# Editing a nanobody against a bacterial protein-tyrosine-phosphatase

The target is a bacterial protein-tyrosine-phosphatase: MIKVLFICHGNICRSTMAEYVMKHLVKQSGIESDFFIDSAGTSNEEHGNPVHRGTQKKLRKEGIPCGNHRARKMCREEYAAFDYIICMERYNIQNIMRIIGNDPEHKVQRLLDYTNRPRDIADPWYTGNFDETFDDVMEGCQAFLSYLMEHLQ

The starting binder is a nanobody, numbered sequentially along its chain: QVQLVESGGGLVQAGGSLRLSCAASGRLILIKTVGWFRQAPGKEREIVGAINWIDNTTYYADSVRGRVTISRDYAQNTVYLQMNSLKPEDTAVYYCAAGRKDLKVMRSNIDAVQYWGQGTQVTVSS

Structure prediction before any mutation:
């Protein structure tokens, strides 16, 4: 069982998009049962709120099921519970370090660090561009899944 | 750990069409590329085409380009090879193949294949 936690600031846009994109990819690959996939935020600003309407609309347009995730802040104890803690941007990493203190097992990375062009994923809450964010999230999730499958032995 | 079962082979007239199926089962997390190879009598086994299991990018050998299409049924973990405008030269045993290496490696190196089906005969009459 590979346990993955996607992280952004509010846990309503980017990290939830990544959660459902990744769930879709592993389902289509016939390996859904090998994964536990969840998302959380670095803040409580959106606590209890559903996936952002823009994210829901984009996922629906792409034919990707969106579940009933509710926003929450990651807690320190979750470091041990997950194998990978995948952030959308460098600022998310900085804030996660304040929550967990240290990353001795090297679990924390940006999603697009798994691609051949490492970079931040823009927050569509500010840009208004859910299409661009989706393209980045899909690119990152495909690269990340490819990495995971190659490093299973 | 991964089983591949082909079906859909048979006899077809030149210019006809045929769809081969490959059902994949077992520990599918062990495969990244699925492809089709063929072996005509007295010849070496050669790639026909392949698909990346994650992003669905495809490759087709030059000898079949424009005449074949690979597609999937996600619910059944099945890969199809649709072959059109068949020629007598397409007569061969067709094998489903899978491996953990990327598509680019499998298309250039048959030794990257880790799992083979048992093959299905395709015969194209003139």
């Amino acid at each position: 069982m590979i346990k993955v936690l996607f992280i952004c600031h509010g846990n309503i846009c980017r990290s939830t998009m990544a959660e459902y994109v990744m769930k879709h990819l592993v389902k289509q690959s016939g390996i859904e049962s090998d994964f536990f996939i969840d998302s959380a935020g670095t803040s409580n600003e959106e606590h209890g709120n559903p996936v952002h309407r823009g994210t829901q609309k984009k996922l629906r347009k792409e034919g990707i099921p969106c579940g009933n995730h509710r926003a929450r802040k990651m807690c320190r104890e979750e470091y041990a519970a997950f194998d990978y803690i995948i952030c959308m941007e460098r600022y998310n990493i900085q804030n996660i370090m304040r929550i967990i203190g240290n990353d001795p097992e090297h679990k924390v990375q940006r999603l697009l660090d798994y691609t051949n062009r490492p970079r931040d994923i823009a927050d569509p809450w500010y840009t208004g561009n859910f299409d661009e964010t989706f393209d980045d999230v899909m690119e990152g999730c495909q690269a990340f899944l490819s990495y995971l499958m190659e490093h299973l032995q | 750990q991964v089983q591949l079962v082909e079906s859909g082979g048979g006899l077809v007239q030149a210019g006809g069409s045929l769809r081969l199926s490959c059902a994949a089962s077992g520990r599918l997390i062990l495969i990244k590329t699925v492809g089709w190879f063929r072996q005509a009598p007295g010849k070496e086994r050669e790639i026909v085409g392949a698909i990346n299991w994650i992003d669905n990018t495809t490759y087709y050998a030059d000898s079949v380009r424009g005449r074949v299409t690979i597609s999937r049924d996600y619910a059944q973990n099945t890969v199809y090879l649709q072959m059109n405008s068949l020629k007598p030269e397409d007569t061969a045993v067709y094998y489903c193949a899978a491996g953990r290496k990327d598509l680019k490696v499998m298309r250039s190196n048959i030794d990257a294949v880790q799992y083979w089906g048992q093959g299905t005969q395709v015969t194209v009459s003139s």

All structures and outcomes here come from computational prediction, not from an assay.

1. The predicted consequence of L28T+K32R+R100S is greatly weakened binding. In the starting binder, K32 in CDR1 hydrogen-bonds to target S146 and forms a salt bridge with target E150, while L28 in CDR1 and R100 in CDR3 only graze the target. Arginine keeps the charge at position 32, but the mutant cannot be placed reliably, and the edits' effects cannot be separated.

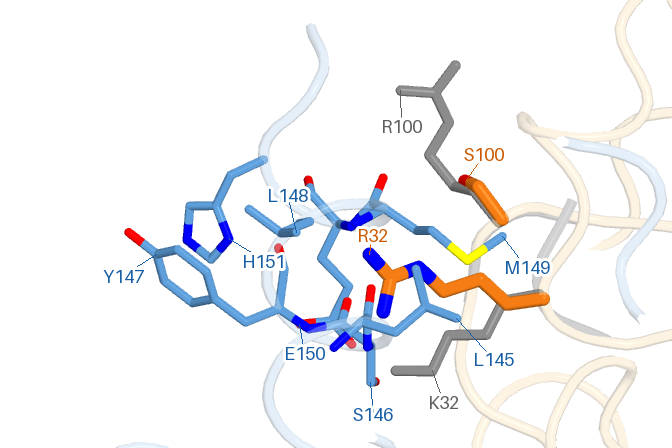
K32R and R100S overlaid on the earlier pose near target S146 and E150, with old side chains gray, new ones orange and target residues blue. Here and below, any dashes link polar atoms that lie close in one sampled model; the discussion ignores those that don't recur across predictions.

2. The L30Y+I31V+D55E mutant is predicted to bind the target far worse than the starting design. Binder L30 has no stable contact, binder I31 brushes target M149, and D55 in CDR2 brushes target Q142. The mutant's position is uncertain, and such slight contacts do not explain the loss.

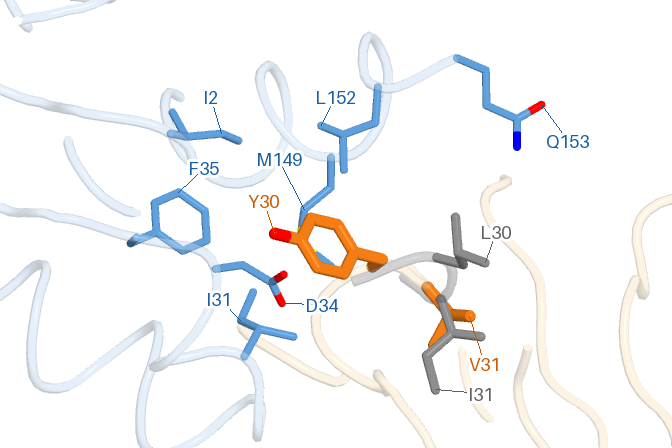
L30Y and I31V overlaid on the earlier pose near target I31, F35 and M149.

3. Given L28I+R100Y, the mutant is expected to fall far short of the best design so far in binding. Binder L28 lies lightly against target S29, G30, I31 and M149, and binder R100 just reaches target Q153. Isoleucine moves the branch at position 28 nearer the backbone, and tyrosine removes the charge at 100. Either could matter, as no dependable complex emerges.

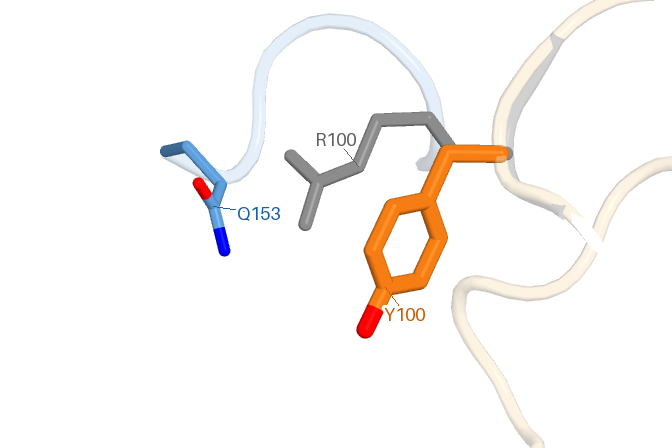
R100Y overlaid on the earlier pose beside target Q153.

4. If L28S+D55Y is made, the binder is predicted to bind much worse. A small polar group replaces the CDR1 leucine, and a bulky ring replaces the aspartate beside target Q142. Lost hydrophobic bulk and crowding are both plausible causes, but there is no trustworthy placement to check them against.

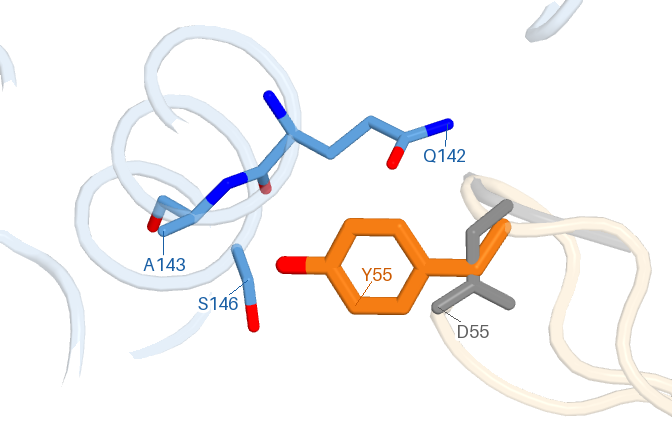
D55Y overlaid on the earlier pose near target Q142, A143 and S146.

5. The Q114D mutant's predicted engagement with the target fades sharply. Binder Q114, in CDR3, has no lasting contact with the target, yet adding a negative charge here leaves the binding mode unresolved. The contacts offer no explanation.

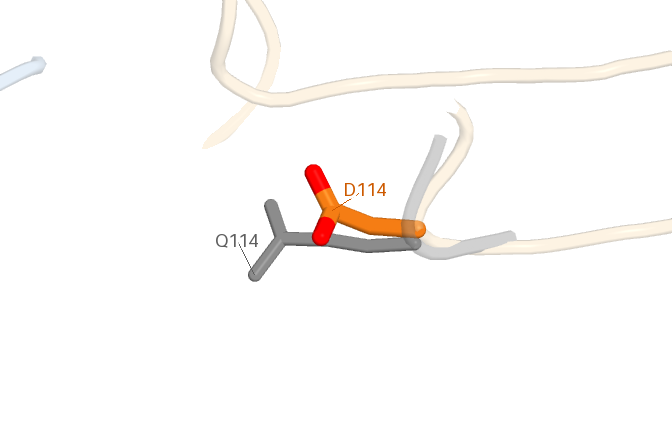
Q114D, with no target residue near enough to draw.

6. The modelled consequence of I29Y+R100N is much weaker binding. Binder I29, in CDR1, nestles against target I31, D34, F35 and L152, a mostly hydrophobic patch. Tyrosine may fit it poorly, but position 100 loses its charge at the same time, and the mutant has no reliable placement. The starting design remains the best so far.

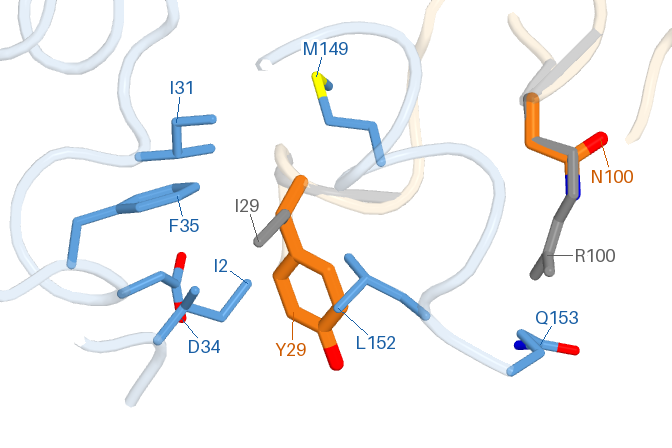
I29Y and R100N overlaid on the earlier pose near target I31, F35, L152 and Q153.

7. The K32L+R100K+V105T mutant is predicted to bind the target better. Binder L32 gives up the lysine's hydrogen bond and salt bridge and instead rests against S146 in the target's C-terminal helix. Binder K100 reaches further into the interface than the arginine did, lying against target E150 and hydrogen-bonding to the backbone of target L152. Position 105 in CDR3 has no stable contact before or after. There are apparent costs: binder I54 loses its packing with target S146, framework R72 loses its hydrogen bond to the backbone of target Q28, and binder D102 now sits near the like charge of target E150. The new contacts plausibly outweigh these, though no single edit can be credited. All three edits are carried forward.

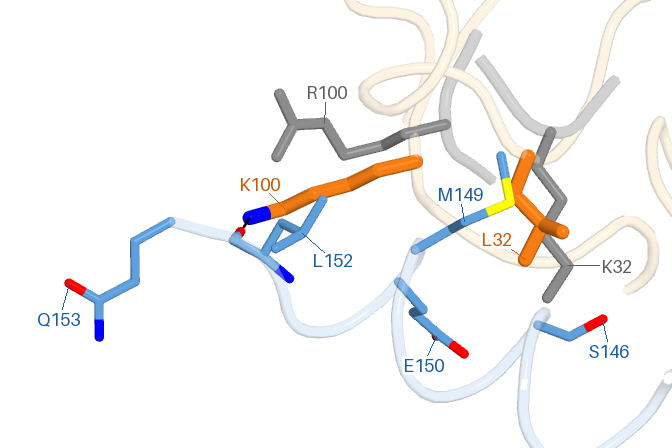
R100K and K32L with target S146, M149, E150 and L152.

8. Given I29S+I31L+D55N, predicted binding falls far below that of the best design so far. Serine takes away most of the side chain that binder I29 lays on the hydrophobic patch. Binder I31 only skims target M149, while D55, which now rests against target Q142, loses its charge. The loss at position 29 is a natural suspect, but the complex is too uncertain to confirm it.

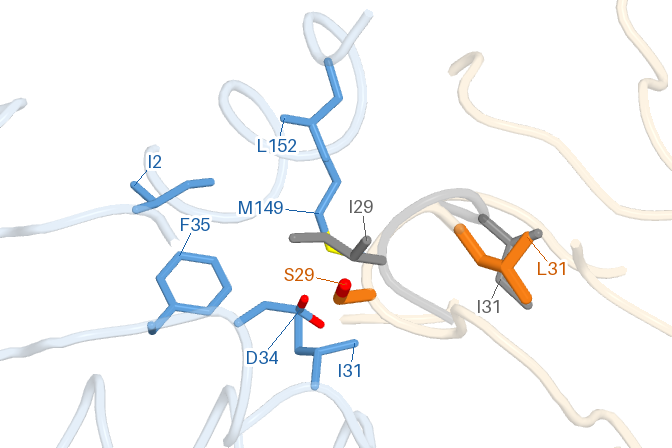
I29S and I31L overlaid on the earlier pose near target I31, F35, M149 and L152.

9. If L28M+I29M is made, binding is expected to be much worse. Binder M28 keeps the leucine's faint contacts. Binder M29 still meets target I31 and F35, but trades D34 and L152 for M149. This suggests that a flexible, unbranched chain fits the patch less well than isoleucine, although the edit at 28 may also contribute.

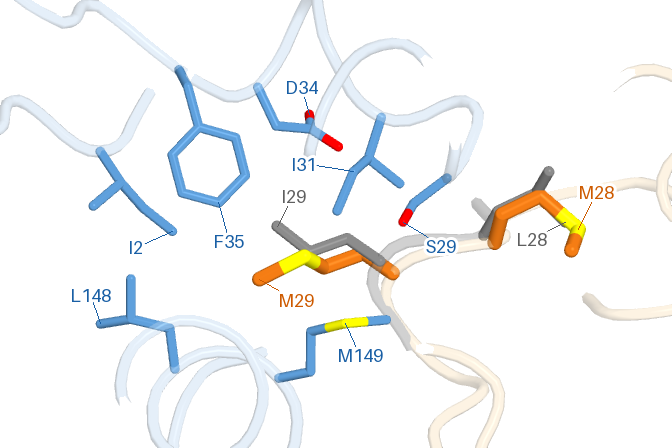
I29M and L28M with target S29, I31, D34, F35 and M149.

10. The I29K+I54H+K100N mutant's modelled engagement with the target drops steeply. Binder I29 covers the patch around target F35, I54 in CDR2 lies along target Q142, L145 and M149, and K100 bonds to the backbone of target L152. The edits make two hydrophobic contacts polar and shorten the hydrogen-bond donor. Any of these might explain why no settled complex is found.

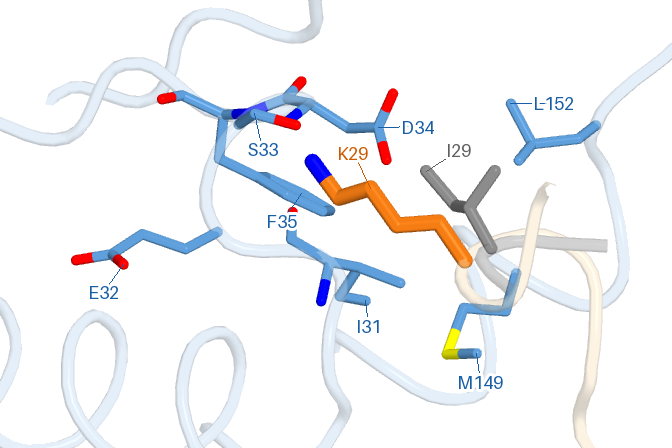
I29K overlaid on the earlier pose near target I31, D34, F35 and L152.

11. The predicted consequence of L28Y is greatly weakened binding. The binder's leucine only skims target S29, G30, I31 and M149, yet this edit alone leaves the placement in doubt. Together with the earlier losses involving position 28, that hints at a need for leucine's particular shape.

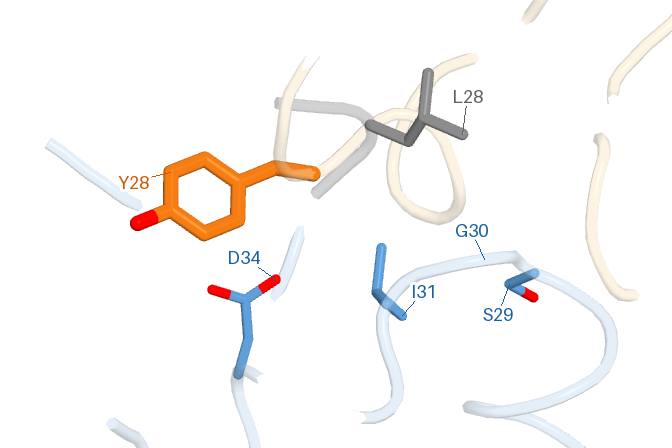
L28Y overlaid on the earlier pose near target S29, G30, I31 and D34.

12. The L32K+D55T+K100R mutant is computed to bind the target far worse. Two edits restore starting residues, replacing the leucine against target S146 and the lysine against target E150. The third alters the side chain on target Q142. The mutant has no dependable placement. The loss is consistent with L32 and K100 being useful, but D55T prevents a clean test.

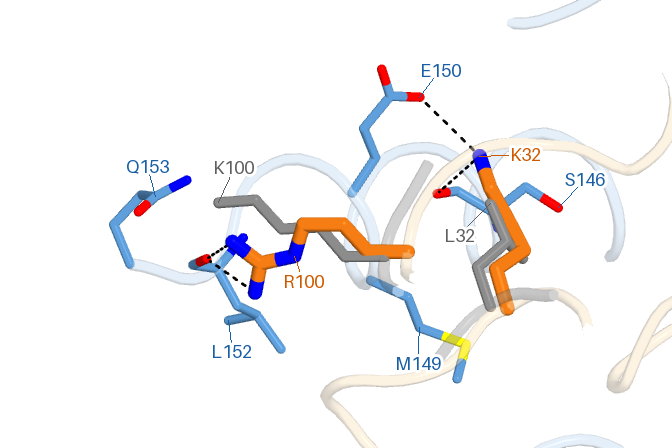
K100R and L32K with target S146, M149, E150 and L152.

13. Given W53N+K100Y+D102K, the mutant is expected to bind far less well than the best design so far. Binder W53, in CDR2, leans on target S29 and hydrogen-bonds to its backbone, and asparagine has much less reach. Reversing the charge at binder position 102 could relieve repulsion from target E150, but K100Y removes the lysine already there. The binding mode is unresolved, so the balance of these effects is unknown.

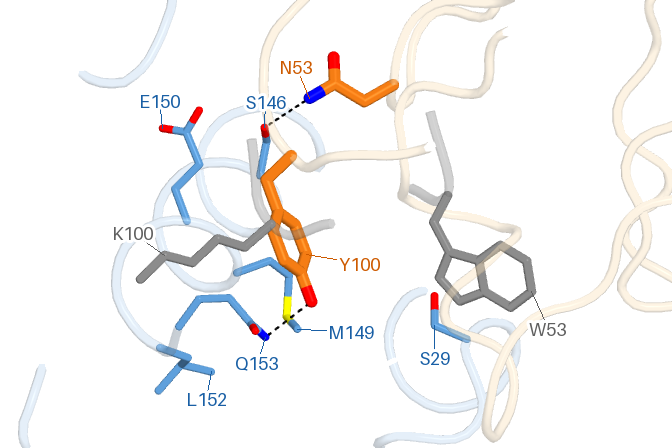
K100Y and W53N with target S29, E150 and L152.

14. If Q114D is made on the design that now carries K32L+R100K+V105T, the binder is predicted to bind better. Position 114 still makes no stable contact, but binder L32 now also packs against target M149. The effect is presumably indirect, perhaps through the shape of CDR3. The same edit fared badly in mutant 5, so its predicted value depends on the surrounding sequence. Q114D is carried forward.

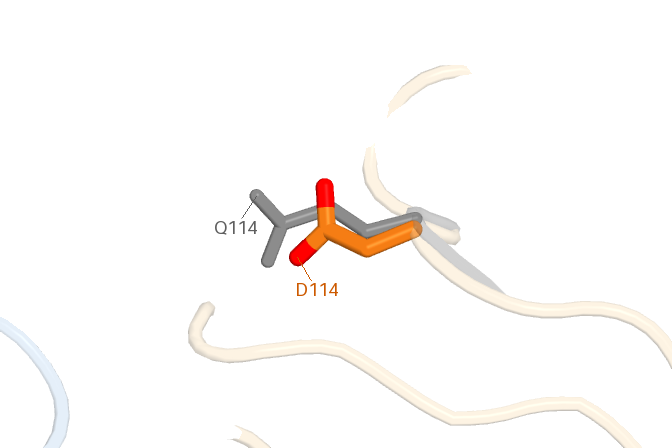
Q114D, with no target residue within drawing range.

15. The L28V mutant's predicted engagement with the target diminishes greatly. Valine brushes the same target residues as leucine, namely S29, G30, I31 and M149, so the contacts do not account for the loss. Binder L28 may help shape CDR1 in a way that a shorter side chain cannot.

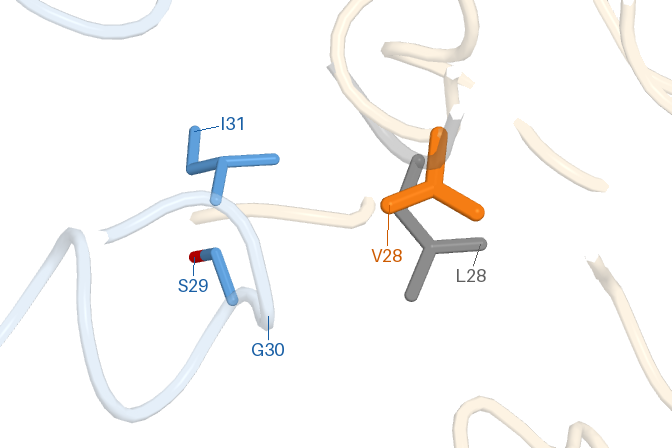
L28V with target S29, G30 and I31.

16. The computed consequence of L28M+I29V+I54P is much weaker binding. Besides replacing the sensitive binder L28, the edits shorten the side chain on the patch around target F35 and put a backbone-constraining proline where I54 meets target L145 and M149. No reliable complex results, which suggests that staying nonpolar is not enough at one or more of these positions.

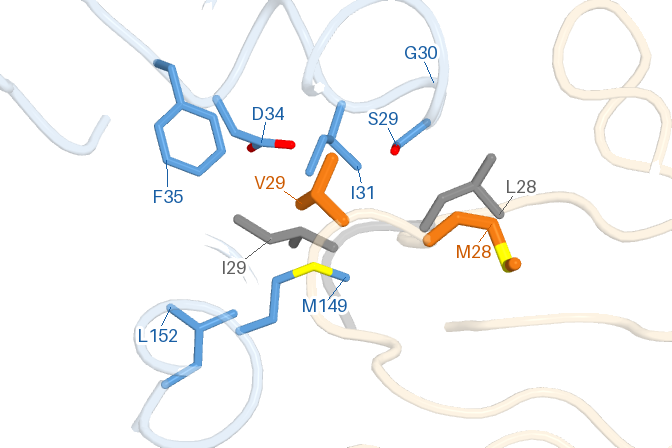
I29V and L28M overlaid on the earlier pose near target G30, I31, F35 and L152.

17. The W53R+D102S mutant is predicted to bind the target better. Binder R53 keeps the hydrogen bond to the backbone of target S29 but gives up the tryptophan's packing there. Binder S102 only grazes target E150, and the close pairing of negative charges is gone. Relieving that repulsion while keeping a long donor at 53 is a plausible explanation, though neither edit is tested alone. Both are carried forward.

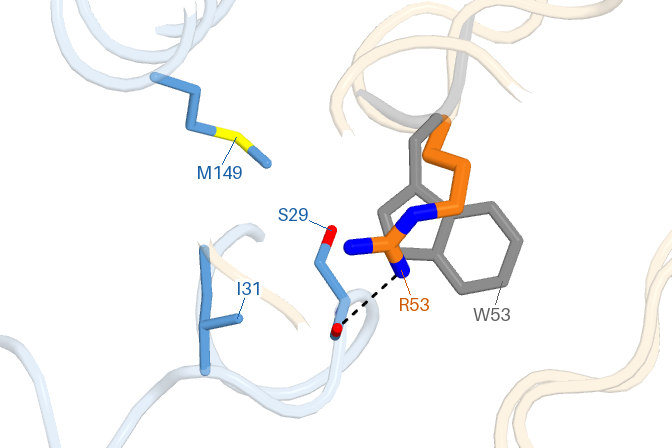
W53R with target S29, I31 and M149.

The best design overall carries K32L+W53R+R100K+D102S+V105T+Q114D. It is predicted to bind far better than the starting design, and its interface is modelled with confidence.

Its sequence is: QVQLVESGGGLVQAGGSLRLSCAASGRLILILTVGWFRQAPGKEREIVGAINRIDNTTYYADSVRGRVTISRDYAQNTVYLQMNSLKPEDTAVYYCAAGKKSLKTMRSNIDAVDYWGQGTQVTVSS

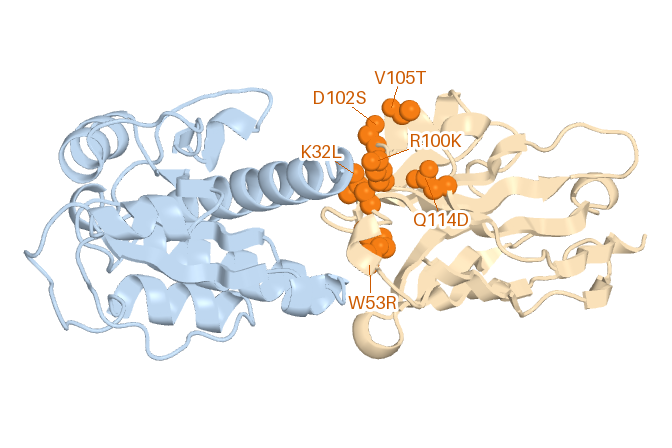
The final complex, with the target pale blue, the binder pale orange and the side chains that differ from the start as orange spheres.

Against this target, the predictions favor aliphatic side chains at the center of the interface. Binder I29 covers target I31, D34, F35 and L152, binder L32 meets target S146 and M149, and binder I54 lies along target Q142, L145 and M149. Binder L28, which ends up packed against target G30, is best left as leucine, since even valine alone brings a large predicted loss.

Around this core, the predictions favor long hydrogen-bond donors that reach the target's backbone: binder R53 to target S29, and binder K100 to target L152, with the lysine also lying against target E150. A small neutral residue at binder position 102 avoids placing a negative charge beside that glutamate. Binder D55 rests on target Q142 and framework Y74 on target Q28, while D114 is favored only in the edited background.

The predictions argue against replacing binder L28 and, less directly, I29, I54, D55 or K100, whose replacements all come bundled with other edits. They also caution against treating a lightly contacting residue as free to change.